A nanobody against a DUF4258 domain-containing protein from Bacillales

The starting design is a 120-residue nanobody that sits against a helical stretch of this bacterial protein, using all three CDR loops and part of its framework.

Target: MVKNPGVKVDWSNVSDHGMQRLEQRGVSEAEVNSWVKNGKALEQNGGSKWLYVTKQGAAVVAKDGTLVTVIPAANYDANMWSTVTRLFGSK

Starting nanobody: QVQLVETGGGLVQAGGSLRLSCAASGNISGIESMGWFRQAPGKQRELVAAIFRNGDTMYADSVKGRFTISRDNTKGSVYLQMNSLKPEDTAVYYCAANVLESPGTYGAYWGRGTQVTVSS

Backbone model:
Amino acid sequence: MVKNPGVKVDWSNVSDHGMQRLEQRGVSEAEVNSWVKNGKALEQNGGSKWLYVTKQGAAVVAKDGTLVTVIPAANYDANMWSTVTRLFGSK
Amino acid sequence: QVQLVETGGGLVQAGGSLRLSCAASGNISGIESMGWFRQAPGKQRELVAAIFRNGDTMYADSVKGRFTISRDNTKGSVYLQMNSLKPEDTAVYYCAANVLESPGTYGAYWGRGTQVTVSS
């Protein structure tokens, strides 16, 4: 687990697909910003992307601020469930 | 190895309540979290509620205020109190546990599921 890498979502650069995913899942910009600000960051693809994990949801953000994926907690699969347990369950 | 058995499912009218129970057996000392997932026909399985060893909980937004997860750590049992049930809550409900199997390695275990049907 890596301390917050300083990446922020560039909302001016969010793709049409990214906006569709937010609307489809009922997830607000403020919620995503909260997950990126407060979540535990896991490095992906050699540092090109970061997975920010909270108990409420997760977001994948590229190094340049591109929002790649939004996963509300209800949509966590088995791997995400194990990740949440590892990150939050032992405290 | 951990085995999970769900009980308490059934048919209930909208607005009613049910209490699901999940009994864990085997090497329960390694359980770090337990939770409930549900899957309706034609839909993806979704997390409903979870409880961690430290007592923290999480809930899907659709069930907050209506469902309460609780546990008995000494038995590795978890319960889901479901109030104000809606037809949309109709699904097979699965108990799940994440178990620390070795340092840094977690295994996931699943029950067979119990049907909950909420009639209008």

Numbering is sequential along each chain, not by an antibody scheme. All structures and binding changes here are computed, and none is confirmed by experiment.

The nanobody's Ser33, Phe37 and Asn98 gather around the target's Trp81, while its Phe52 and Tyr106 lie against Thr85 further along that helix. Its Asp56 forms a salt bridge with the target's Lys55, and its Leu47 makes a backbone hydrogen bond with the target's Ala74. Each mutant carries one or two swaps in the nanobody and is compared with the working design, the best one so far.

We begin with glycine 30 to serine and alanine 97 to valine, neither at a position in steady contact with the target. If both are introduced, binding is predicted to improve, and this becomes the working design. Val97 grazes the target's Trp81, Ser30 makes no lasting contact, and the nanobody's Phe52 and Asn54 lose some contacts. That does little to explain the gain.

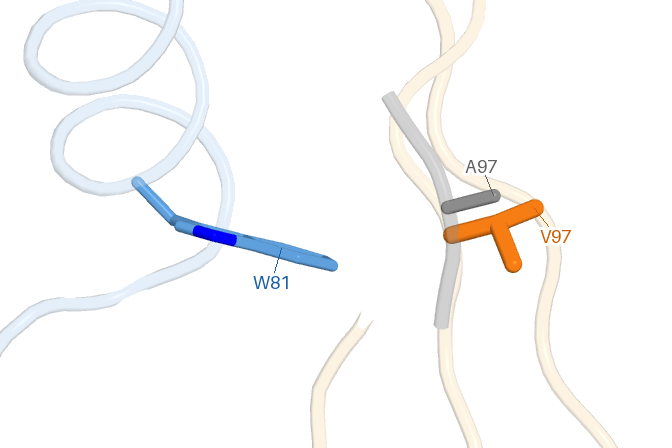
Alanine 97 to valine beside Trp81, with the old side chain gray, the new one orange and target residues blue. Only one of the repeated predictions is pictured each time, with dashes for its possible hydrogen bonds; the description keeps to bonds found in a majority of the models.

Next come glutamate 32 to glutamine and methionine 34 to arginine. The glutamate brushes the target's Thr85 and Ser90, the methionine its Trp81. Basically, the pair pushes predicted binding upward, and both are kept. Gln32 now also brushes the target's Gly89, Arg34 stays marginal, and the nanobody's Glu46 settles against the target's Ala74. The more positive charge may help, but neither swap can be credited alone.

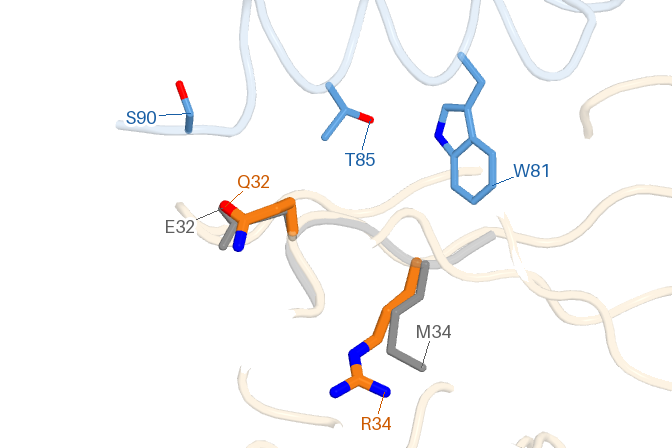
Glutamate 32 to glutamine and methionine 34 to arginine, with the target's Trp81, Thr85 and Ser90.

Phenylalanine 52 to tryptophan is paired with alanine 96 to methionine. In the working design the phenylalanine lies across the target's Lys55, Val84, Thr85 and Gly89, and the alanine against Trp81. The combination is computed to be strongly unfavorable for binding. No reliable complex emerges. Both swaps add bulk, so either could crowd the helix.

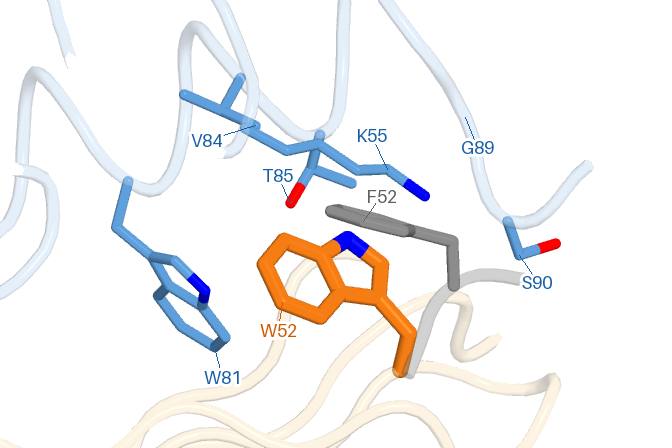
Phenylalanine 52 to tryptophan, with the target's Lys55, Val84, Thr85 and Gly89.

Another mutant combines phenylalanine 52 to tyrosine with threonine 57 to asparagine, where the threonine just reaches the target's Lys55. Assessed against the working design, it is predicted to bind about as strongly and is not adopted. Tyr52 keeps the ring's contacts and hydrogen-bonds to the target's Trp81, but the nanobody's Asn54 loses its bond to the target's Phe88 backbone, and Asn57 makes no steady contact. Gains and losses may cancel.

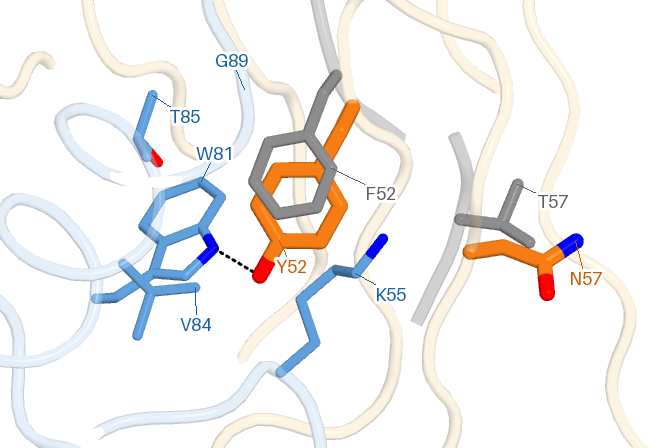
Phenylalanine 52 to tyrosine and threonine 57 to asparagine, with the target's Lys55, Trp81 and Thr85.

Asparagine 98 to tryptophan replaces a residue that rests on the target's Trp81 and Ser82 and hydrogen-bonds to the serine. The mutant is modelled as associating far less readily. Its placement becomes uncertain, probably because an indole is too large to fit against the helix here.

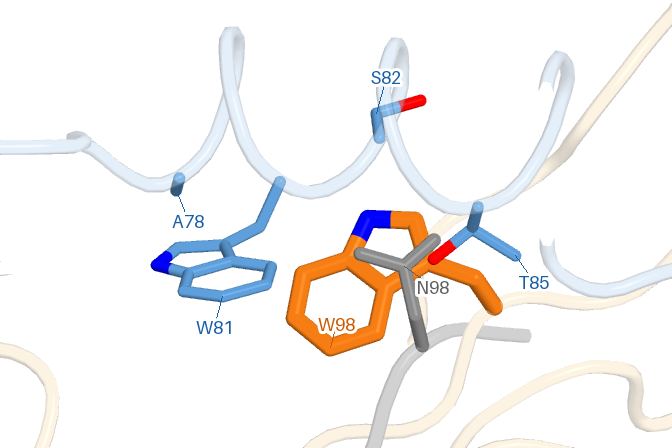
Asparagine 98 to tryptophan, with the target's Ala78, Trp81 and Ser82.

Methionine 58 lies against the target's Lys55 and Tyr76. With methionine 58 to tryptophan, the nanobody is expected to bind much less tightly. The new ring hydrogen-bonds to the Lys55 backbone and packs against the target's Ala73 and Ala74, but the Tyr76 contact goes, as does the one between the nanobody's Glu46 and Ala74. A flexible chain seems to fit here better than a rigid ring.

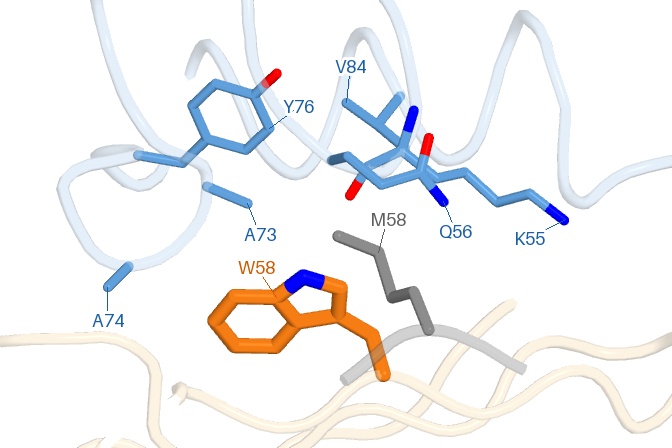
Methionine 58 to tryptophan, with the target's Lys55, Ala73, Ala74 and Tyr76.

Phenylalanine 52 to isoleucine comes with tyrosine 106 to tryptophan. Both original rings touch the target's Thr85, and the tyrosine also meets Arg86. If these swaps are made, predicted binding weakens sharply. The model finds no convincing arrangement, and either change of shape could be responsible.

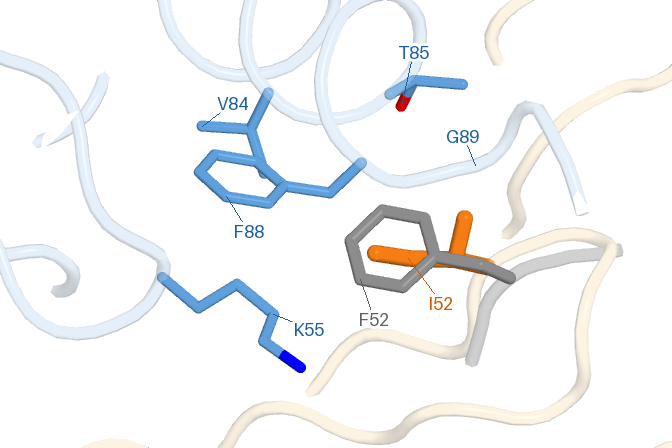
Phenylalanine 52 to isoleucine, with the target's Val84, Thr85 and Gly89.

Phenylalanine 52 to asparagine and arginine 53 to glycine alter neighbors at the target's Gly89, which the arginine only skims. Together they push computed binding steeply downward. The complex is no longer well defined. Lost nonpolar surface or a floppier CDR2 could account for that.

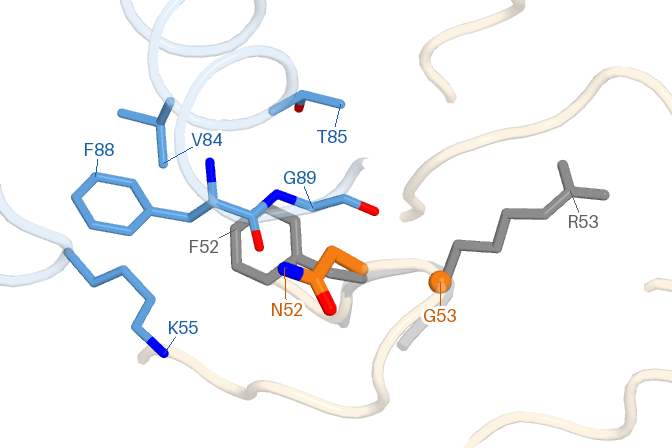
Phenylalanine 52 to asparagine and arginine 53 to glycine, overlaid on the earlier pose, with the target's Val84, Thr85 and Gly89.

Tyrosine 106 to arginine replaces the ring lying on the target's Thr85 and Arg86. This is predicted to be unfavorable for binding. Arg106 makes no stable contact, plausibly because it lacks the flat ring and brings a positive charge toward Arg86.

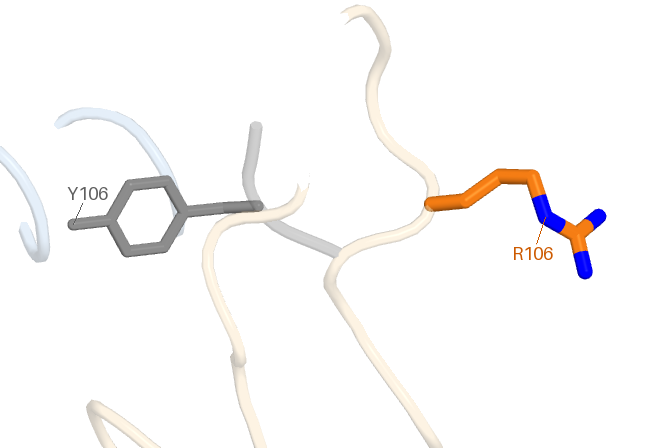
Tyrosine 106 to arginine, with the earlier nanobody overlaid on the new pose and no target residue near enough to draw.

Serine 30 to glycine and valine 97 to alanine undo the first swaps, of which only the valine grazes the target, at Trp81. When binding is assessed, the mutant is predicted to match the working design, so Ser30 and Val97 stay. Ala97 grazes Trp81 too, and Gly30 makes no steady contact. The original pair seems to matter little in this background.

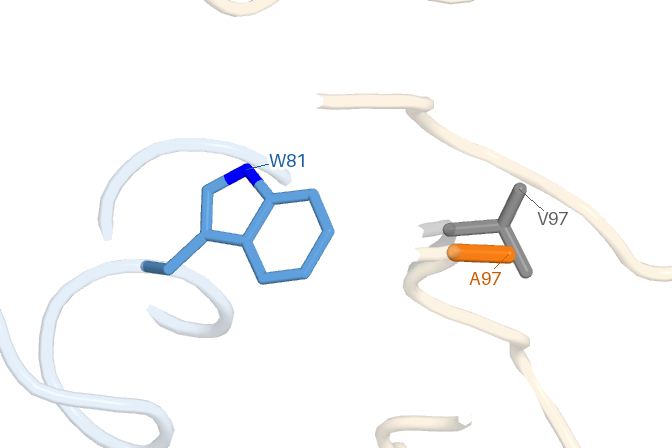
Valine 97 to alanine, with the target's Trp81.

Phenylalanine 52 to leucine changes only the ring spanning the target's Lys55, Val84, Thr85 and Gly89. This mutant is expected to associate about as readily, and the phenylalanine is retained. Leu52 packs against the target's Phe88 and Gly89, while the nanobody's Met58 picks up Val84. Apparently a nonaromatic hydrophobe can serve here, with a neighbor compensating.

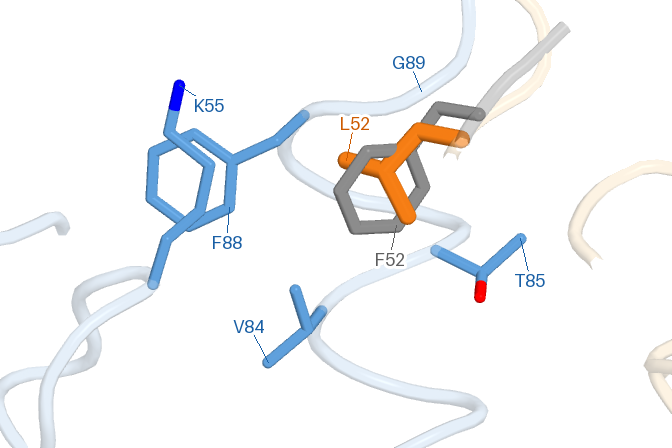
Phenylalanine 52 to leucine, with the target's Val84, Thr85, Phe88 and Gly89.

Arginine 34 has only a glancing contact with the target's Trp81. With arginine 34 to lysine, the nanobody is expected to bind about as tightly, and the working design stands. Lysine touches Trp81 just as lightly, suggesting that the guanidinium group is dispensable.

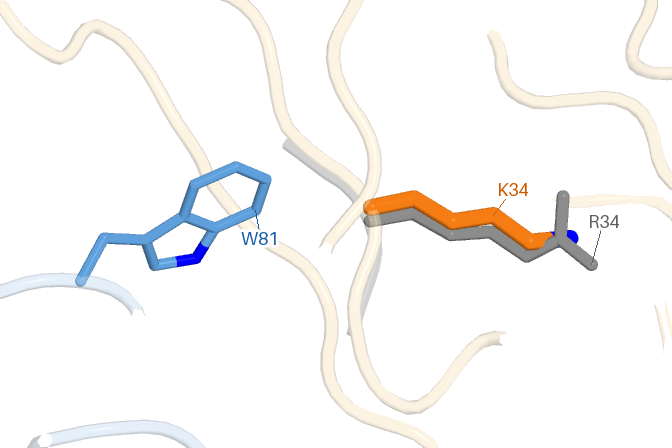
Arginine 34 to lysine, with the target's Trp81.

Alanine 96 to methionine now comes alone, at a position directly against the target's Trp81. If it is introduced, binding is predicted to weaken drastically. No dependable pose remains, presumably because the longer chain takes space Trp81 needs. This swap could by itself explain the earlier result with Trp52, leaving that tryptophan's effect unknown.

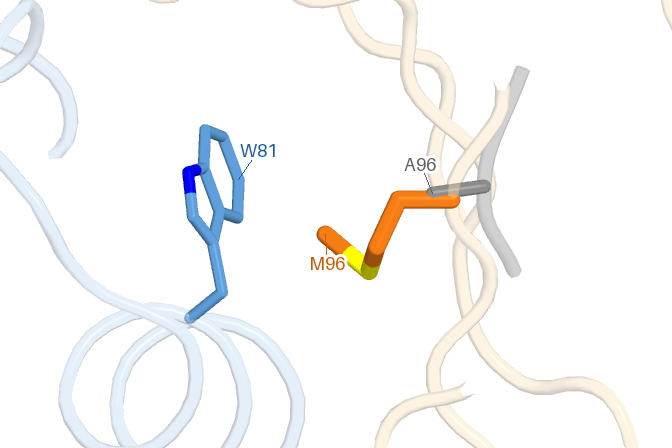
Alanine 96 to methionine, with the target's Trp81.

Phenylalanine 52 to proline and asparagine 98 to arginine replace the residues at the target's Val84 and Thr85 and at its Trp81 and Ser82, respectively. Basically, they push modelled binding far downward. The nanobody cannot be placed with confidence. Proline may distort CDR2 and arginine may be too long, but the effects cannot be separated.

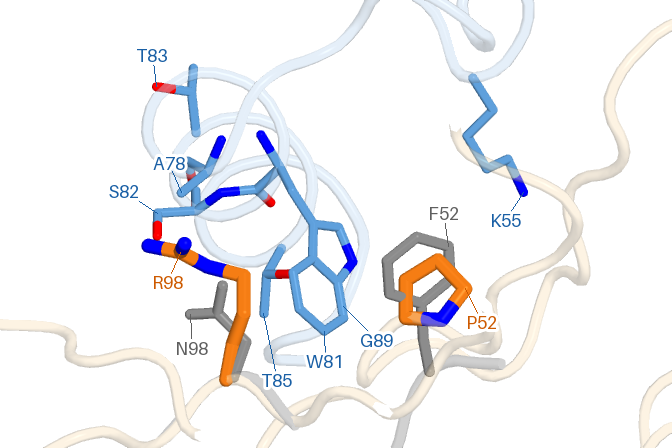
Phenylalanine 52 to proline and asparagine 98 to arginine, overlaid on the earlier pose, with the target's Trp81, Ser82, Thr85 and Gly89.

Alanine 50 to serine and alanine 96 to arginine both border the target's Trp81, the first loosely and the second closely. The pair is predicted to be highly unfavorable for binding. There is no trustworthy complex to inspect. Given the methionine result, crowding at 96 is the likelier cause, though the serine may contribute.

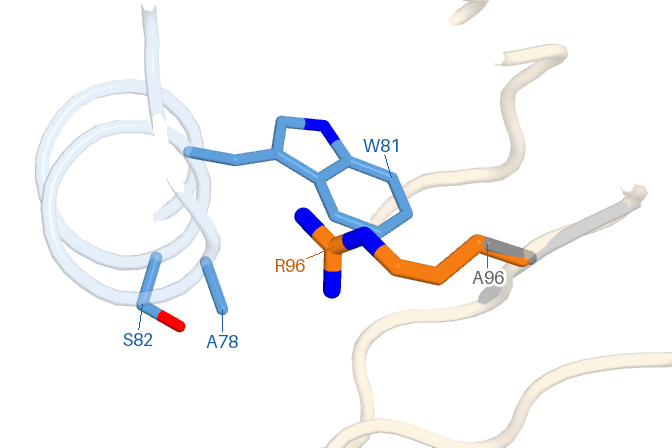
Alanine 96 to arginine, overlaid on the earlier pose, with the target's Ala78, Trp81 and Ser82.

Asparagine 98 to leucine revisits the contact with the target's Trp81 and Ser82, including the hydrogen bond to the serine. On assessment, the mutant is predicted to bind more strongly and becomes the working design. Leu98 packs on both residues without that bond. The nanobody's Ala50 closes onto Trp81, while its Ser33 loses a hydrogen bond to the target's Thr85. Leucine is close to asparagine in size and probably offers the indole a better nonpolar partner.

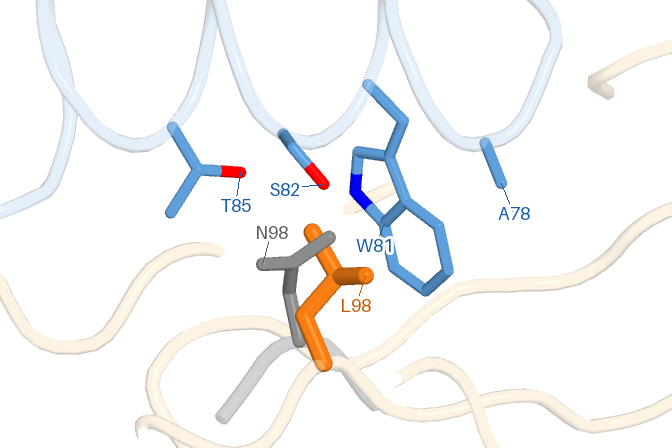
Asparagine 98 to leucine, with the target's Trp81, Ser82 and Thr85.

Arginine 34 to valine shortens and neutralizes a residue that skims the target's Trp81. The mutant is computed to associate about as readily and is not taken up. Val34 still skims Trp81, and the nanobody's Leu47 gains contact with the target's Ala73 as its Ala50 loses hold of Trp81. Positive charge at 34 appears unnecessary.

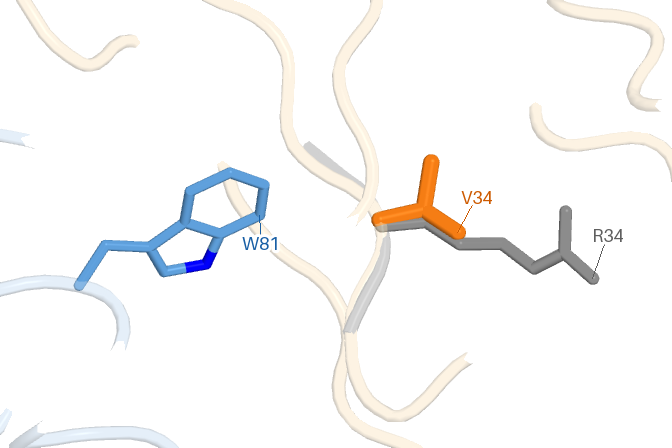
Arginine 34 to valine, with the target's Trp81.

The best design overall carries Ser30, Gln32, Arg34, Val97 and Leu98. It is predicted to bind far better than the start, with moderate confidence in the modelled interface.

Final nanobody: QVQLVETGGGLVQAGGSLRLSCAASGNISSIQSRGWFRQAPGKQRELVAAIFRNGDTMYADSVKGRFTISRDNTKGSVYLQMNSLKPEDTAVYYCAVLVLESPGTYGAYWGRGTQVTVSS

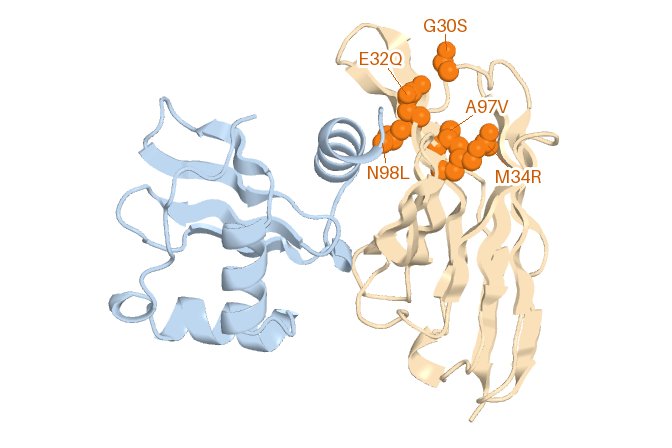
The whole final complex, with the target pale blue, the nanobody pale orange and side chains that differ from the start as orange spheres.

For this target, the predictions favor a snug, largely nonpolar enclosure for Trp81, built from the nanobody's Ser33, Phe37, Ala50, Ala96 and Leu98. Position 96 should stay small, and 98 does best with a medium hydrophobe. Around them, the predictions favor phenylalanine or leucine at 52 near the helix end, flexible methionine at 58 against the target's Lys55 and Tyr76, and tyrosine at 106 over its Thr85 and Arg86. The nanobody's Asp56 salt bridge and Leu47 backbone bond persist but are untested, as is the possible repulsion between its Asp61 and the target's Glu31. Positions 30, 34 and 97 look tolerant. The things to avoid are long side chains at 96, tryptophan at 58 or 98, and arginine at 106.